User: The target is the CRISPR-associated endoribonuclease Cas2, from Archaea: MYVIIVYDVNVERVNQVKKFLRRYLTWIQNSVFEGELSEADLEEVKLGLSDIIDGSEDMVVIYRLPSNRSLKKDVLGIDKSCSSEII
The starting binder is a nanobody, numbered sequentially along its chain: EVQLVESGGGVVQPGGSLRLSCAASGSIRKIDASAWYRQAPGKQRELVALILNIGVTKSADSVKGRFTISRVNAKDTVYLQMNSLRPEDTALYYCYMLIYISSGLFDYWGQGTLVTVSS

Predicted complex (target, then binder):
Amino acid sequence: MYVIIVYDVNVERVNQVKKFLRRYLTWIQNSVFEGELSEADLEEVKLGLSDIIDGSEDMVVIYRLPSNRSLKKDVLGIDKSCSSEII
Amino acid sequence: EVQLVESGGGVVQPGGSLRLSCAASGSIRKIDASAWYRQAPGKQRELVALILNIGVTKSADSVKGRFTISRVNAKDTVYLQMNSLRPEDTALYYCYMLIYISSGLFDYWGQGTLVTVSS
Repeated sequence: MYVIIVYDVNVERVNQVKKFLRRYLTWIQNSVFEGELSEADLEEVKLGLSDIIDGSEDMVVIYRLPSNRSLKKDVLGIDKSCSSEII
Repeated sequence: EVQLVESGGGVVQPGGSLRLSCAASGSIRKIDASAWYRQAPGKQRELVALILNIGVTKSADSVKGRFTISRVNAKDTVYLQMNSLRPEDTALYYCYMLIYISSGLFDYWGQGTLVTVSS
């Protein structure tokens, strides 16, 4: 399946997240990786990210792109998607 | 409730252009993602292009370089600019959005707009 991963992670952990994701996916732009994953690799990615991030302040969003169905969105850590921006 | 209204479909000659529009209406907190899908006769529905809230876009390889997805947040509207159209682009095009409403995040589909590319 094809995935897009977007993350909002504290600077003290961001390089570890980038290094980890490079093992599985392609860097597209700041805080964004994408590529094809098996179900097994997706589970490894979720587990590995959960070990790296701080669930109380970090967010990782995983969009799963099935070819003929709606998008699926998984969130690891805290969901910041609807929060107002500062200023 | 939330409704998606597509427009811009029609009949066009090969090499022509069309611009599809999809406007969301209702009690919307935030559009998280928007996409266009298409279904040609006898084929499975396929993702054509998507745009995420953060501005990241992705297009199917079959339309890359020819189709561009964009959005206008102030209008809750997503567009698909289709250039260099080919007969194989003939399909029913569906708008899709992931939308936050007061009760959570839900997916919504339009009714579809027909695009016919005829020689």
Where does it sit?

Reply: It covers target strands bearing Y2, I4, V6, V32, E34, Y63 and K73, the loop from L65 to L71, and S81 and C82. All structures and binding outcomes here are predictions, with no measured affinities behind them. Each mutant is compared with the template, the best design so far.

User: What do K58R and Y96I do to the binder?

Reply: Together they are expected to hurt. In CDR2, R58 keeps lysine's hydrogen bond to target Y2 and salt bridge with E34. In CDR3, Y96 lies against target S70 and L71 and hydrogen-bonds to the L71 backbone, whereas I96 only grazes S70. That makes Y96I the likelier cause.

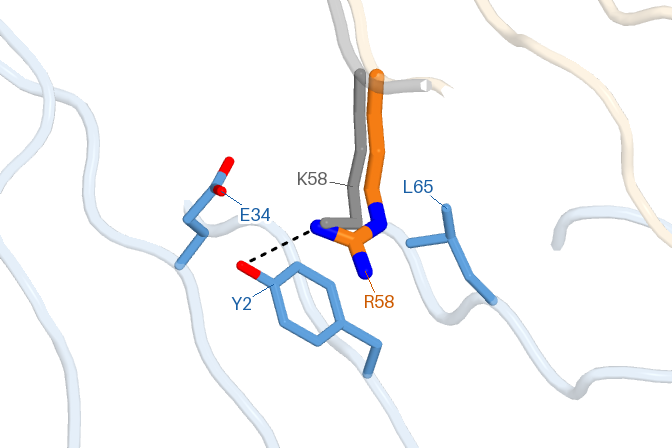
K58R beside target Y2, E34 and L65, with the old side chain gray, the new one orange and target residues blue. Here and below, any dashes link polar atoms that lie close in one sampled model; the description keeps to bonds found in a majority of the models.

User: What about Y100Q?

Reply: It is expected to hurt. Y100, in CDR3, hydrogen-bonds to target K73 and S81 and rests on C82. Glutamine makes no lasting contact, and binder K30 loses its bond to the S81 backbone. Polarity alone apparently cannot replace the ring's reach and surface.

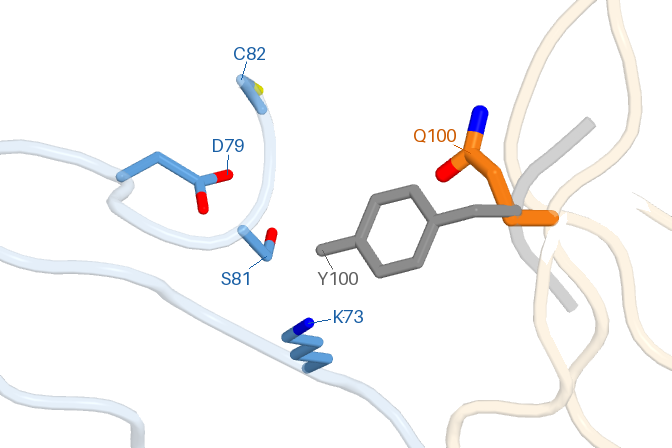
Y100Q with target K73, D79, S81 and C82.

User: And D32L with Y100M?

Reply: This pair is expected to hurt badly, and no reliable complex emerges. D32, in CDR1, forms a salt bridge with target K73 and a hydrogen bond to Y63. Leucine can offer neither, and methionine lacks the hydroxyl of Y100, so both changes may contribute.

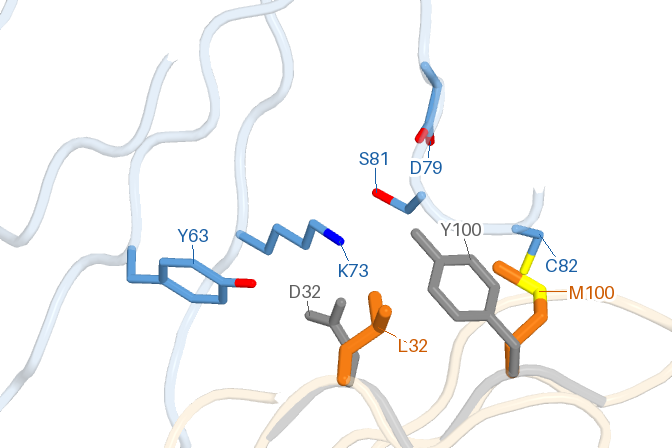
D32L and Y100M laid onto the template's pose, near target Y63, K73, S81 and C82.

User: How does K30L fare?

Reply: It is expected to help, and this mutant becomes the template. In CDR1, K30 hydrogen-bonds to the target's S81 backbone and touches C82. Leucine gives up that bond but nestles against both residues, while binder Y100 gains a hydrogen bond to target D79. Nonpolar packing seems to suit this spot.

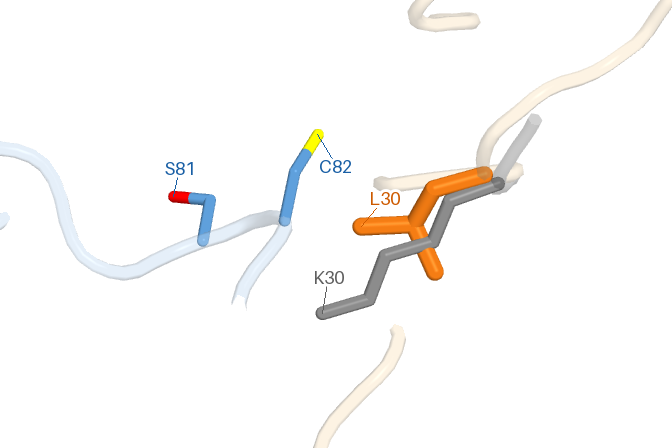
K30L next to target S81 and C82.

User: What happens with L30I and L50V?

Reply: The combination is expected to help, so both mutations enter the template. I30 keeps target C82 but leaves S81, and V50, in CDR2, meets L65 as leucine does. Framework Y37 gains a hydrogen bond to the target's L71 backbone, and binder L47 and V56 add packing. However, binder K58 loses its polar links to Y2 and E34, and D107 its bond to S70. The smaller valine may let the surfaces settle differently, but neither mutation can be credited alone.

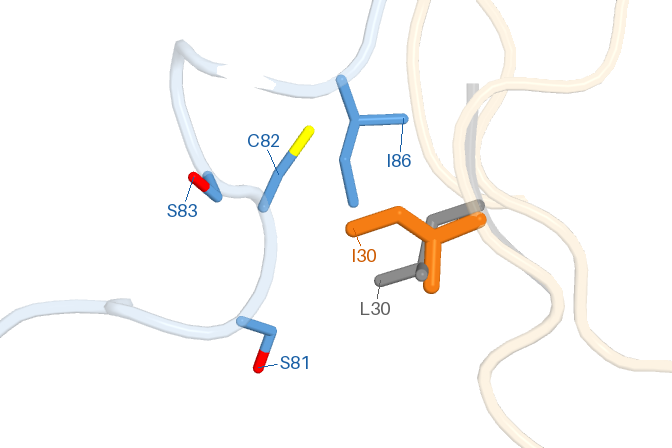
L30I among target S81, C82, S83 and I86.

User: And L52P with L105G?

Reply: They are expected to hurt severely, leaving the binder's placement uncertain. In the template, L52 in CDR2 covers target I4 and Y63, and L105 in CDR3 leans on K73. Both mutations remove nonpolar surface, and proline and glycine could also disturb the backbone.

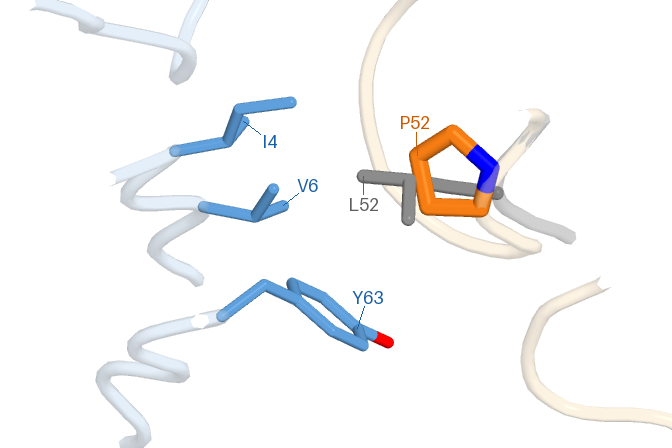
L52P laid onto the template's pose, by target I4, V6 and Y63.

User: What about D32E and L98I?

Reply: Conservative as they look, they are expected to hurt greatly, with no dependable binding arrangement. Glutamate keeps the charge but is longer, which may misalign it with target K73 and Y63. Isoleucine changes the branching where CDR3's L98 touches target L71. Either could be responsible.

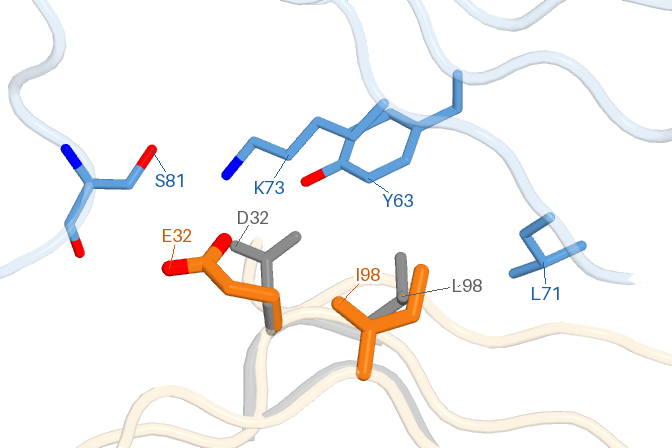
D32E and L98I laid onto the template's pose, with target Y63, L71, K73 and S81.

User: How do V50I and L105F do?

Reply: This mutant is expected to hurt a great deal. I50 touches target L71 as well as L65, while F105 trades K73 for S81. Binder L98 shifts from L71 to K73, and Y96 loses its bond to the L71 backbone. The added bulk may displace CDR3.

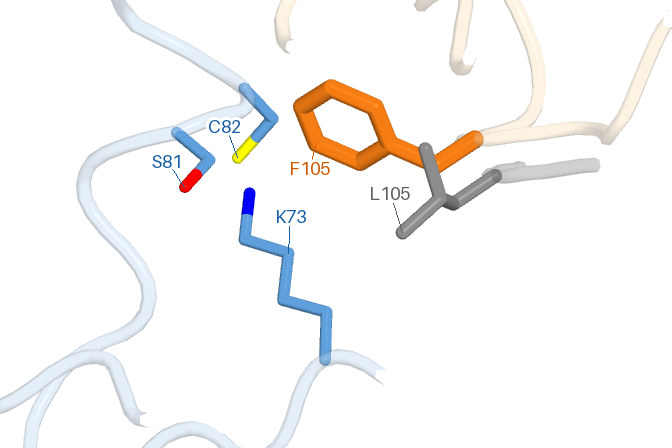
L105F near target K73, S81 and C82.

User: And D32N with L52F?

Reply: Expect these to hurt sharply, with no trustworthy complex predicted. Asparagine has roughly aspartate's shape but no charge to pair with target K73. Phenylalanine may crowd the place where leucine fits against target I4 and Y63. Their effects cannot be separated.

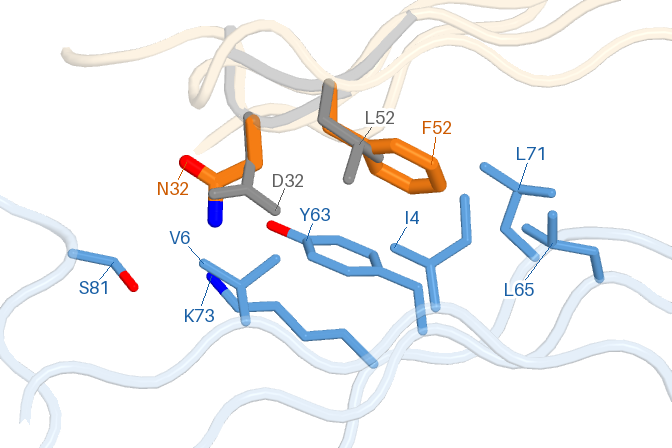
D32N and L52F laid onto the template's pose, around target I4, V6, Y63 and K73.

User: What do I30L and K58Y do?

Reply: They are expected to help, and both are carried forward. L30 regains contact with target S81. In this template K58 only packs against target Y2 and L65, so tyrosine sacrifices no salt bridge and offers them a broad ring. Binder L47 picks up L65 and V50 picks up L71, though L98 leaves L71. Either mutation could supply the gain.

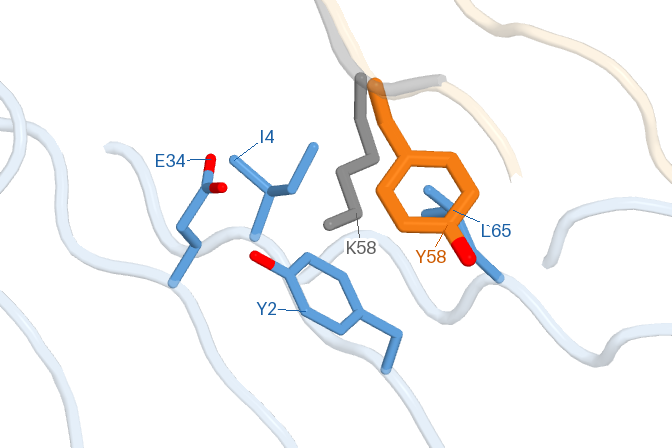
K58Y with target Y2, I4, E34 and L65.

User: What about D32Y and L52T?

Reply: The pair is expected to hurt heavily, and the binder finds no convincing placement. Tyrosine puts a large neutral ring where aspartate pairs with target K73, while threonine offers target I4 and Y63 less nonpolar surface than leucine.

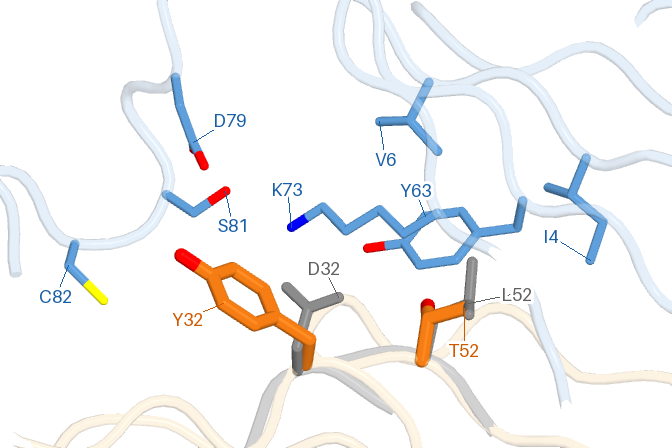
D32Y and L52T laid onto the template's pose, facing target I4, Y63 and K73.

User: And I54W with Y100I?

Reply: These are expected to hurt badly, with no reliable model of the complex. I54, in CDR2, sits on target V6, where tryptophan may be too large. Isoleucine at 100 cannot make tyrosine's hydrogen bonds to target K73, D79 and S81.

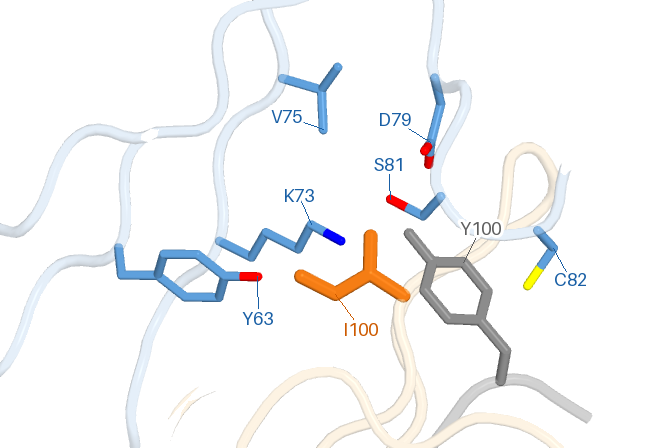
Y100I laid onto the template's pose, near target K73, D79, S81 and C82.

User: How about I54D and Y96W?

Reply: They are expected to hurt. D54 brings a charge to nonpolar target V6 and V32 and hardly meets them, giving up isoleucine's packing on V6. W96 still covers target S70 and L71 but lacks the backbone hydrogen bond. Both losses plausibly matter.

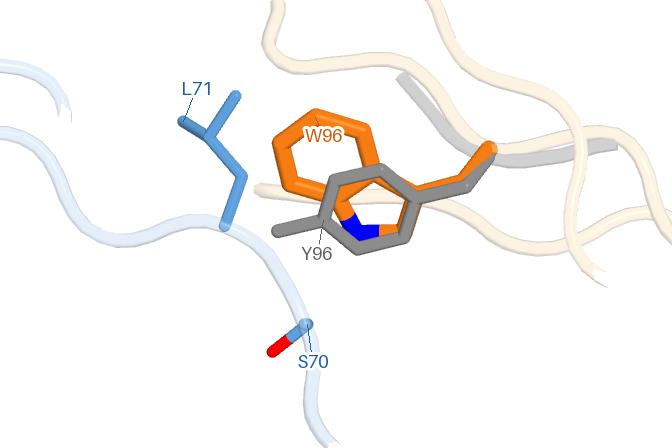
Y96W against target S70 and L71.

User: What happens with L30H and L52T?

Reply: This mutant is expected to hurt. H30 exchanges leucine's packing for a hydrogen bond to the target's S81 backbone, much like the original lysine. T52 keeps target Y63 but loses I4, and binder Y100 loses its bond to D79. Since L52T yields a modelled complex here, D32Y probably matters in the earlier pairing's larger drop.

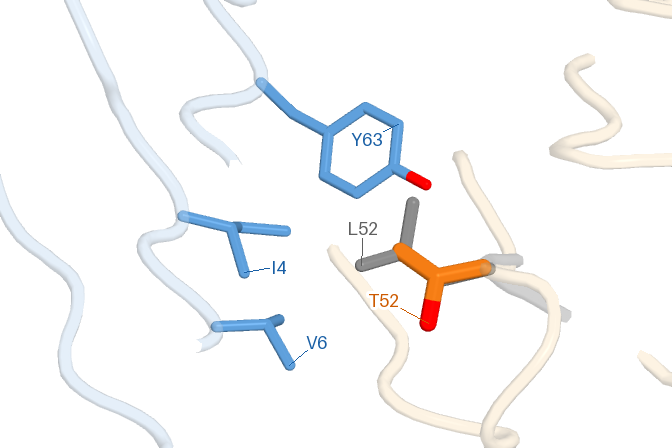
L52T beside target I4, V6 and Y63.

User: And L30T with Y96G?

Reply: Together they are expected to hurt severely. Neither new residue holds a stable contact, so leucine's packing on target S81 and C82 disappears along with tyrosine's grip on S70 and L71. Framework Y37 also stops packing against target R69, and Q44 loses a hydrogen bond to N68. Both replacements seem too small to reach.

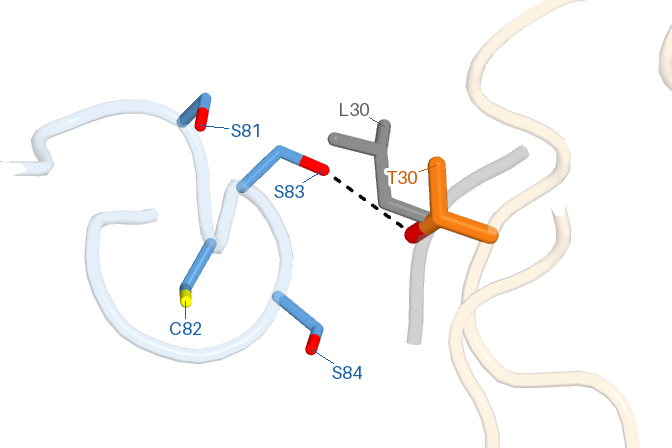
L30T with target S81, C82, S83 and S84.

User: What does Y58I do?

Reply: On its own, it is expected to hurt greatly. Isoleucine still touches target Y2 and L65 and even adds I4, but binder V50 loses L65 and V56 loses I4. A short, branched side chain may unsettle its neighbours, though the contacts do not fully explain so large a drop.

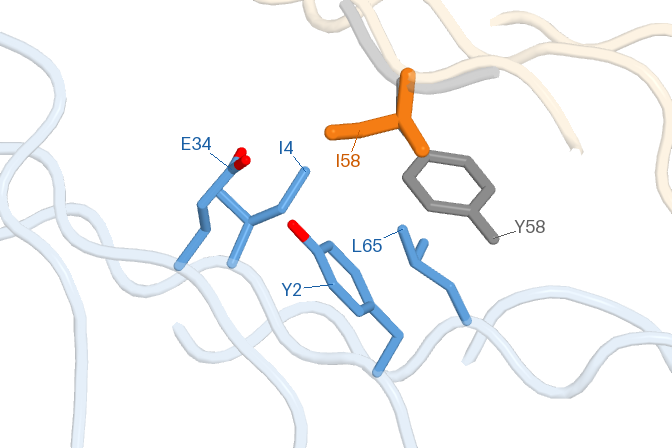
Y58I among target Y2, I4, E34 and L65.

User: Which design comes out best?

Reply: The template carrying K30L, L50V and K58Y, which has a confidently modelled interface and is predicted to bind far better than the start: EVQLVESGGGVVQPGGSLRLSCAASGSIRLIDASAWYRQAPGKQRELVAVILNIGVTYSADSVKGRFTISRVNAKDTVYLQMNSLRPEDTALYYCYMLIYISSGLFDYWGQGTLVTVSS

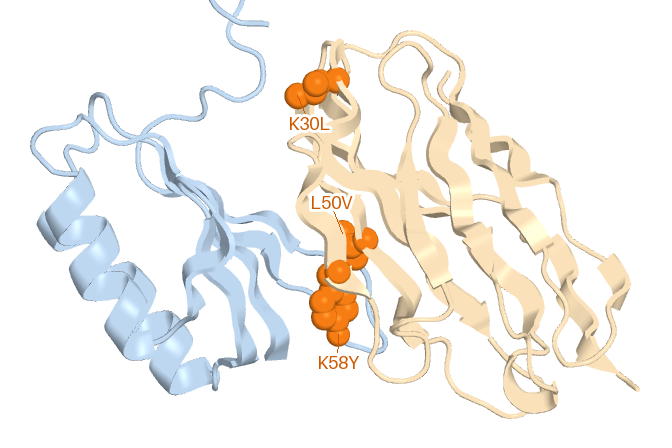
The whole final complex, with the target pale blue, the binder pale orange and side chains that differ from the start as orange spheres.

User: So what does this target want from a binder?

Reply: The predictions favor closely fitted nonpolar packing with a few precise polar anchors. On the target's strands, binder V50, L52, I54 and V56 cover I4, V6, V32 and Y63 and the adjoining L65, while position 58 does best with tyrosine against Y2 and L65. Leucine at 30 suits target S81 and C82, and L105 rests on K73.

The anchors are binder D32, pairing with target K73 and Y63; Y96, bonding to the L71 backbone; and Y100, reaching K73, D79 and S81. Framework Y37, L47 and W109 hold the target's S67 to L71 stretch.

The predictions argue against replacing those anchors, shrinking 30 to threonine, putting isoleucine at 58, or adding charge or bulk to the aliphatic patch. Every mutant that alters D32 loses a reliable complex, although each carries a second mutation. Since most mutations come in pairs, the firmest evidence at single positions favors L30 over lysine, Y100 over glutamine and Y58 over isoleucine.